# Fitting a nanobody to the aromatic surface of an SRPBCC protein

How do you get a grip on a surface made mostly of aromatic rings and methionines? Such side chains offer plenty of oily area to cover, but polar groups lie among them and still need partners once water is pushed aside. That is our problem with an SRPBCC domain-containing protein from Peribacillus.

Here is the target sequence, which may be one domain of the protein: MMINMPHQIIINASPEKVYEAITTTEGFKGWWTTDAKADPQVGSIAEFGFYNRQAVFQMHIDQLVPGRLVEWTAQHNMPGWKGTKIRFELNSNENGATIVNFNHSGLSLWRVHMR

And here is our starting nanobody: QVQLQESGGGLVQAGGSLRLSCAASGGIFNINAMAWFRQAPGKAREFAAGIDSMVEVTDYEDSVKGRFTISRDNAKNTMYLQMNSLKPEDTAVYYCAALRSILPRDIRDSDYANYWGKGTQVTVSS

The two are predicted to dock like this:
């Protein structure tokens, strides 16, 4: 069974600035983890370390549409993550802030089973 | 909305053991990481042990590694800290912390915790 986990976040910055934050090494270091390495290029692998690299996420960059879309496929071998997709869709609101629609899809049943 | 309740603190002789519990209630959906922080008299609150089910990690501050064991019972929504070989330096108020997130964050940084308990006193006498 596949599980879909959507979220909506409003960020007080332009879509261009949000896009930079979720595609570049320095962007990720500002909000997610200082152990980040990313190149905004389709086909590249972004890497993120946690807990002194006891956990490492690897994300294949599937799609990039500047200021509008970032999509990843998880490559790291953690239960329930490998092969799942993470999608960020960006839109402006009337105040110039960015509405981010986040979705993590394709989550496997075995992650749920172990709970 | 999420409430964390610590228990199991008290007075113990050096070399002894205690087991702390932290029960989570309320809207506990997507709590993926929980941790114990401790604050000794006159010191800053510091990370002691954490458990993150999203990335399947347990982690310990160096001074407690090998003596403390963190675990979590998801059916009871309760985290435990088994503390063995206790030393006077372990005397502190122990706080339960929890993180609700859709992506992993390193709960060792107290700024990422969304919810905090009121703390339970542990006193280790020589």
């Amino acid at each position: 069974m596949m599980i879909n986990m959507p979220h909506q976040i409003i960020i007080n910055a332009s879509p261009e600035k949000v896009y930079e934050a979720i595609t570049t090494t320095e962007g990720f270091k500002g909000w997610w983890t200082t152990d980040a390495k990313a190149d905004p290029q389709v086909g590249s692998i972004a890497e993120f370390g946690f807990y002194n690299r006891q956990a490492v996420f690897q994300m294949h960059i599937d799609q990039l549409v500047p200021g509008r879309l970032v999509e990843w496929t998880a490559q790291h071998n953690m239960p329930g993550w490998k092969g799942t997709k993470i999608r960020f869709e960006l839109n402006s609101n009337e105040n110039g802030a960015t509405i981010v629609n986040f979705n993590h899809s394709g989550l496997s049943l075995w992650r749920v089973h172990m709970r | 909305q999420v409430q964390l309740q610590e228990s199991g603190g008290g007075l113990v002789q050096a070399g002894g053991s205690l087991r702390l519990s932290c029960a989570a209630s309320g809207g506990i959906f997507n709590i993926n990481a929980m941790a114990w922080f401790r604050q000794a008299p006159g010191k800053a609150r510091e990370f002691a042990a954490g458990i993150d089910s999203m990335v399947e990690v347990t982690d310990y501050e160096d001074s407690v590694k090998g003596r403390f064991t963190i675990s979590r019972d998801n059916a009871k929504n309760t985290m435990y800290l088994q503390m063995n070989s206790l030393k006077p330096e372990d005397t502190a108020v122990y706080y339960c912390a929890a993180l609700r997130s859709i992506l992993p964050r390193d709960i060792r940084d107290s700024d990422y915790a969304n919810y905090w308990g009121k703390g339970t006193q542990v006193t280790v006498s020589s």

We number sequentially along each chain, without an antibody scheme. All structures and binding changes are computed predictions rather than measurements.

The binder works through two loops. Its CDR2 lies against the target's Gln54, Ala55, Phe57, Met78, Pro79 and Trp81. Its CDR3 reaches the target's His7, Trp31, Trp32, Phe50, Phe57 and Phe102, and both loops meet the target's Tyr51. Each variant is compared with the best design so far, which we call the template.

## Proline in place of Ile102

Predicted affinity following this CDR3 mutation turns out higher. Proline touches the same target residues as isoleucine, His7 and Phe102, so the contacts don't explain the gain. Perhaps its ring steadies the loop in a suitable shape. This becomes our template.

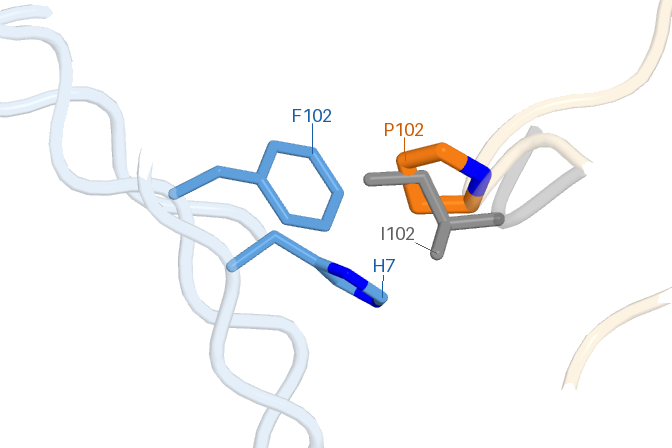
Proline in place of Ile102 beside the target's His7 and Phe102, with the old side chain gray, the new one orange and target residues blue. Here and below, any dashes link polar atoms that lie close in one sampled model; the text counts only contacts that most of the models share.

## Proline in place of Leu103, tyrosine in place of Arg105

If we make these CDR3 mutations, predicted binding goes down sharply, and the binder cannot be placed reliably. In the template, Leu103 nestles against the target's Trp31, Trp32 and Phe102, while Arg105 hydrogen-bonds to the backbone of Trp31. Proline may distort the loop, but this pair cannot tell us which mutation is responsible.

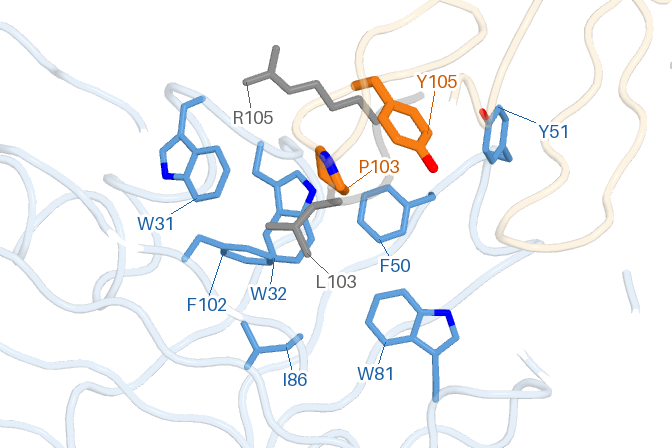
Proline at 103 and tyrosine at 105, laid onto the template's pose near the target's Trp31, Trp32, Tyr51 and Phe102.

## Proline in place of Val55

Against the template, this CDR2 variant has lower predicted affinity. Valine touches the target's Tyr51, Ala55, Phe57 and Met78. Proline lets go of Met78, which the binder's Met54 picks up instead. Valine's branched shape probably fills this hydrophobic spot better, so we keep it.

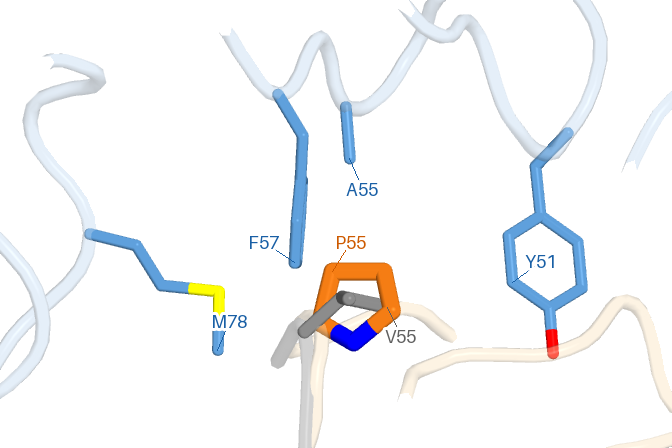
Proline in place of Val55, with the target's Tyr51, Ala55, Phe57 and Met78.

## Glycine in place of Val55, tyrosine in place of Asp106

Given these mutations, predicted binding drops steeply, leaving no trustworthy pose. Glycine removes the hydrophobic side chain we just discussed. In CDR3, tyrosine replaces an aspartate that hydrogen-bonds to the backbone of the target's Tyr51. Either loss could be costly.

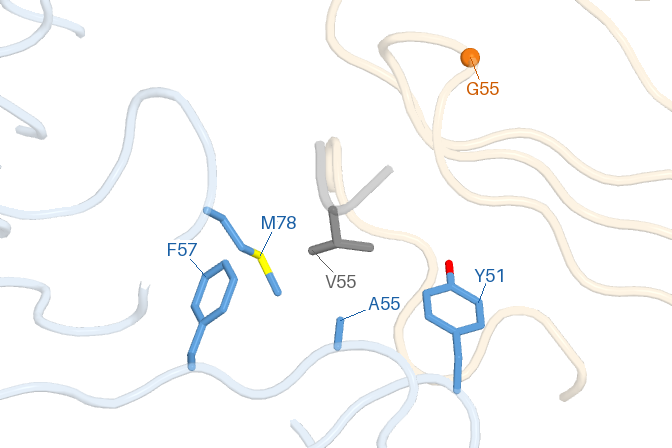
Glycine in place of Val55, laid onto the template's pose by the target's Tyr51, Ala55, Phe57 and Met78.

## Lysine in place of Asn30, valine in place of Asp52

The modelled interaction suffers badly, and the binder's position becomes uncertain. Asn30, in CDR1, only grazes the target's His7, whereas Asp52, in CDR2, hydrogen-bonds to the target's Tyr51. Valine's side chain cannot make that bond, so it is the likelier cause, though neither mutation is tested alone.

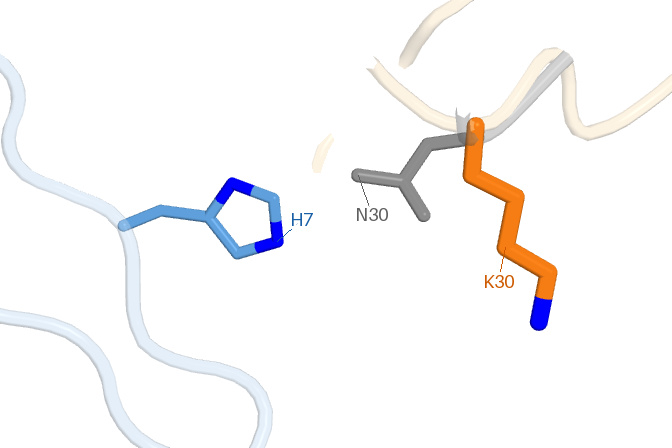
Lysine in place of Asn30, laid onto the template's pose near the target's His7.

## Methionine in place of both Glu56 and Pro102

Predicted affinity with these methionines turns out lower. In CDR2, Met56 makes fuller contact with the target's Pro79 than glutamate does. In CDR3, Met102 keeps the target's Phe102 but trades His7 for Met5. Losing proline's rigidity may outweigh the added contact, and the template stands.

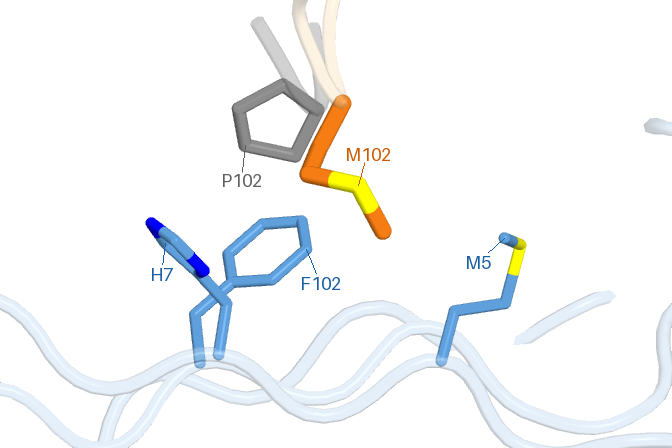
Methionine in place of Pro102, with the target's Met5, His7 and Phe102.

## Threonine in place of Ser53, methionine in place of Leu103

Apply this pair, and binding is expected to go down. CDR2's position 53 merely brushes the target's Arg115 either way. Met103 holds on to the target's Trp32 and Phe102 but loses Trp31, suggesting that leucine's forked end fits these rings better than an unbranched chain.

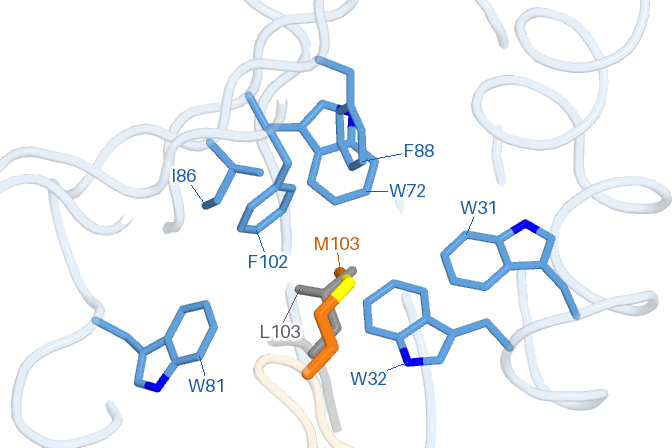
Methionine in place of Leu103 among target residues including Trp31, Trp32 and Phe102.

## Valine in place of Leu103, tyrosine in place of Arg108

This CDR3 variant falls far below the template in predicted affinity, with no dependable pose. Valine may be too short to fill leucine's space. Meanwhile, we give up an arginine that lies along the target's Tyr51 and hydrogen-bonds to the target's Asn52. We cannot separate the two effects.

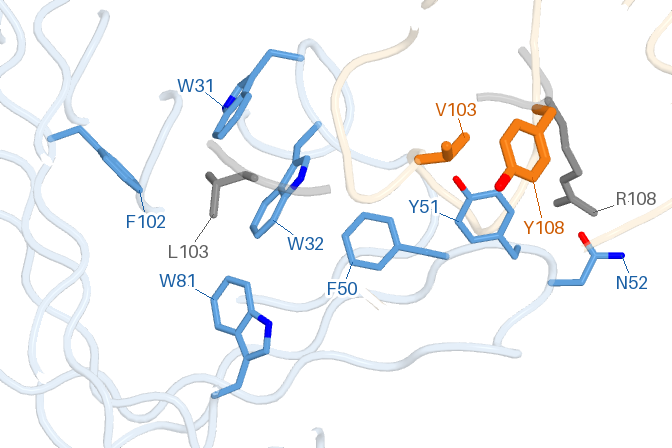
Valine at 103 and tyrosine at 108, laid onto the template's pose near the target's Trp31, Trp32, Tyr51 and Asn52.

## Arginine in place of Asn30

Given this CDR1 mutation, predicted binding stays about level. The longer arginine reaches the target's Met5 and hydrogen-bonds to His7, which asparagine only skims. Pinning down a flexible, well-hydrated side chain may cost about what those contacts earn. We keep asparagine.

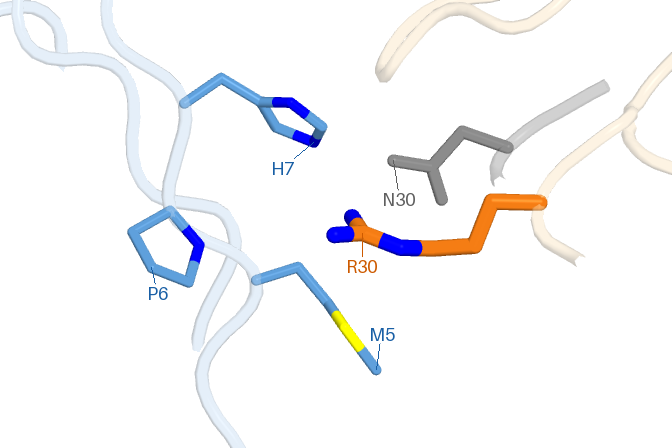
Arginine in place of Asn30, with the target's Met5, Pro6 and His7.

## Tyrosine in place of Glu56, threonine in place of Leu103

Here the predicted interaction suffers heavily, and no convincing pose emerges. Glu56 hardly meets the target's Pro79, while Leu103 sits against the target's Trp31, Trp32 and Phe102. Short, polar threonine seems a poor partner for those rings, although the bulky tyrosine may also contribute.

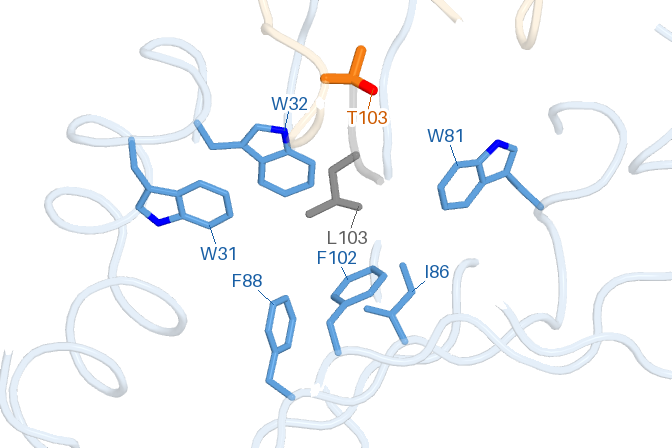
Threonine in place of Leu103, laid onto the template's pose by the target's Trp31, Trp32 and Phe102.

## Arginine in place of Glu56

Computed affinity after this charge reversal turns out lower. Arginine finds no lasting partner, and the effects spread. The binder's Asp59 gains contact with the target's Tyr51, but its Ile107 loses a backbone hydrogen bond there, and its Arg108 releases the target's Tyr51 and Asn52. A peripheral mutation can apparently unsettle the other loop, so glutamate stays.

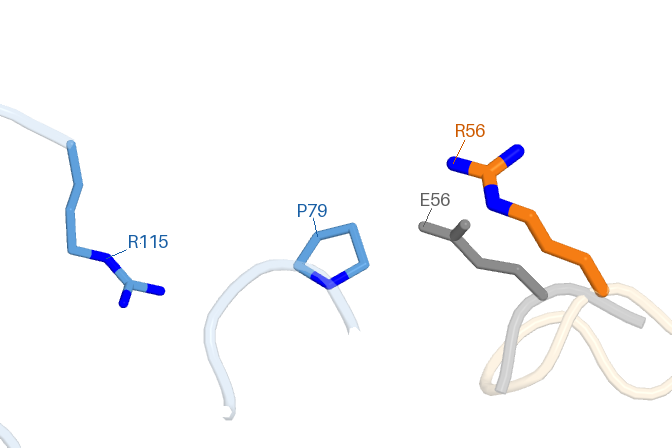
Arginine in place of Glu56, with the target's Pro79 and Arg115.

## Serine in place of Ala33, leucine in place of Arg105

If we introduce these, predicted binding goes down. In CDR1, serine loses alanine's faint contact with the target's Tyr51. Leu105 keeps its backbone bond to Tyr51 but drops arginine's bond to the target's Trp31 backbone, which the binder's Tyr112 takes over. The binder's Asp106 and Ile107 also lose their hydrogen bonds to Tyr51, a plausible reason for the decline.

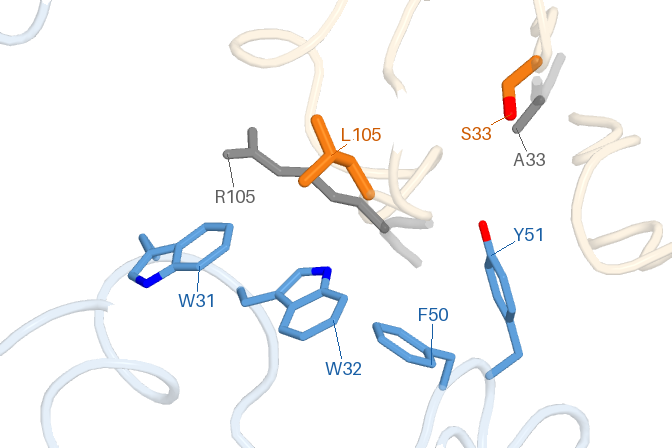
Leucine at 105 and serine at 33, with the target's Trp31, Trp32, Phe50 and Tyr51.

## Tyrosine in place of Arg105, valine in place of Ile107

This CDR3 variant has higher predicted affinity than the template. Tyr105 gives up the bond to the target's Trp31 backbone, but lays its ring against Trp31 and Trp32 and keeps its own backbone bond to Tyr51. Val107 still touches Tyr51, though without isoleucine's backbone bond.

Aromatic contact is an attractive explanation, but the credit belongs to the pair, and both mutations enter the template. Since tyrosine can fit here, proline at 103 now looks the likelier problem in our earlier pairing.

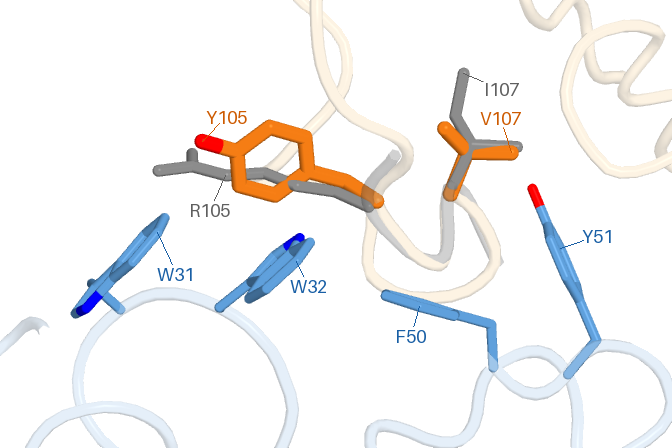
Tyrosine at 105 and valine at 107, with the target's Trp31, Trp32, Phe50 and Tyr51.

## Leucine in place of Val57, lysine in place of Thr58

With these CDR2 mutations, modelled binding stays roughly level. Leucine meets the target's Tyr51 and Gln54 just as valine does, and lysine, like threonine, only grazes Gln54. The binder's Val55 slips off the target's Met78. The longer side chains seem to add little, and we leave them behind.

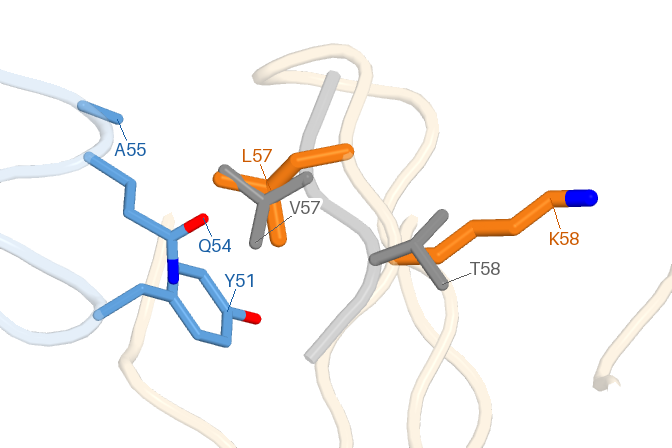
Leucine at 57 and lysine at 58, with the target's Tyr51, Gln54 and Ala55.

## Threonine in place of Ile28, asparagine in place of Tyr112

The predicted interaction benefits. CDR1's position 28 has no lasting target contact before or after, and CDR3's Asn112 gives up tyrosine's light touch on the target's Trp31 and Trp32. Elsewhere, the binder's Val107 gains a backbone hydrogen bond to the target's Tyr51. The mutated residues' own contacts don't explain the gain, which may come from CDR3 settling differently. We keep both.

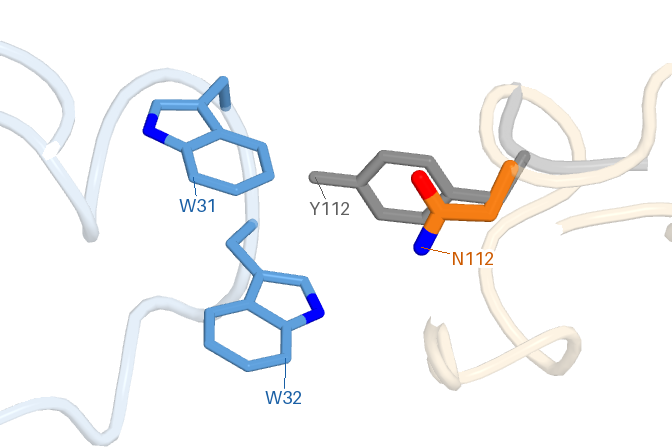
Asparagine in place of Tyr112, with the target's Trp31 and Trp32.

## What this target asks of a binder

That variant is our best overall, carrying Thr28, Pro102, Tyr105, Val107 and Asn112. Its interface is confidently modelled, and its predicted binding is far better than at the start.

Here is its sequence: QVQLQESGGGLVQAGGSLRLSCAASGGTFNINAMAWFRQAPGKAREFAAGIDSMVEVTDYEDSVKGRFTISRDNAKNTMYLQMNSLKPEDTAVYYCAALRSPLPYDVRDSDNANYWGKGTQVTVSS

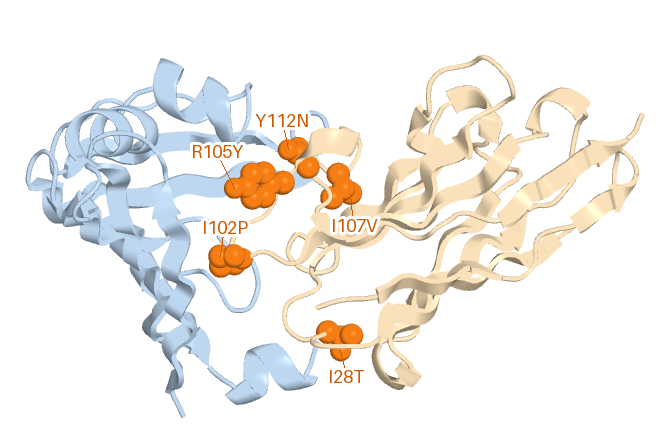
The whole final complex, with the target pale blue, the binder pale orange and side chains that differ from the start as orange spheres.

The predictions favor a compact hydrophobic CDR3 tip against the target's aromatic rings: proline at 102, leucine at 103, the untested Pro104, and tyrosine at 105 paired with valine at 107. In CDR2, they favor branched, nonpolar Val55, while position 57 appears to accept valine or leucine.

Around the target's Tyr51, they favor keeping the polar side chains of the binder's Asp52, Asp106 and Arg108, along with the backbone bonds from positions 105 and 107. They argue against proline or glycine at 55, arginine at 56, and replacing Leu103. The evidence on Leu103 and those polar residues comes only from paired mutations, so it is less certain. Finally, extra contacts at the rim bring no predicted gain here, and the better designs keep both loops gathered around Tyr51.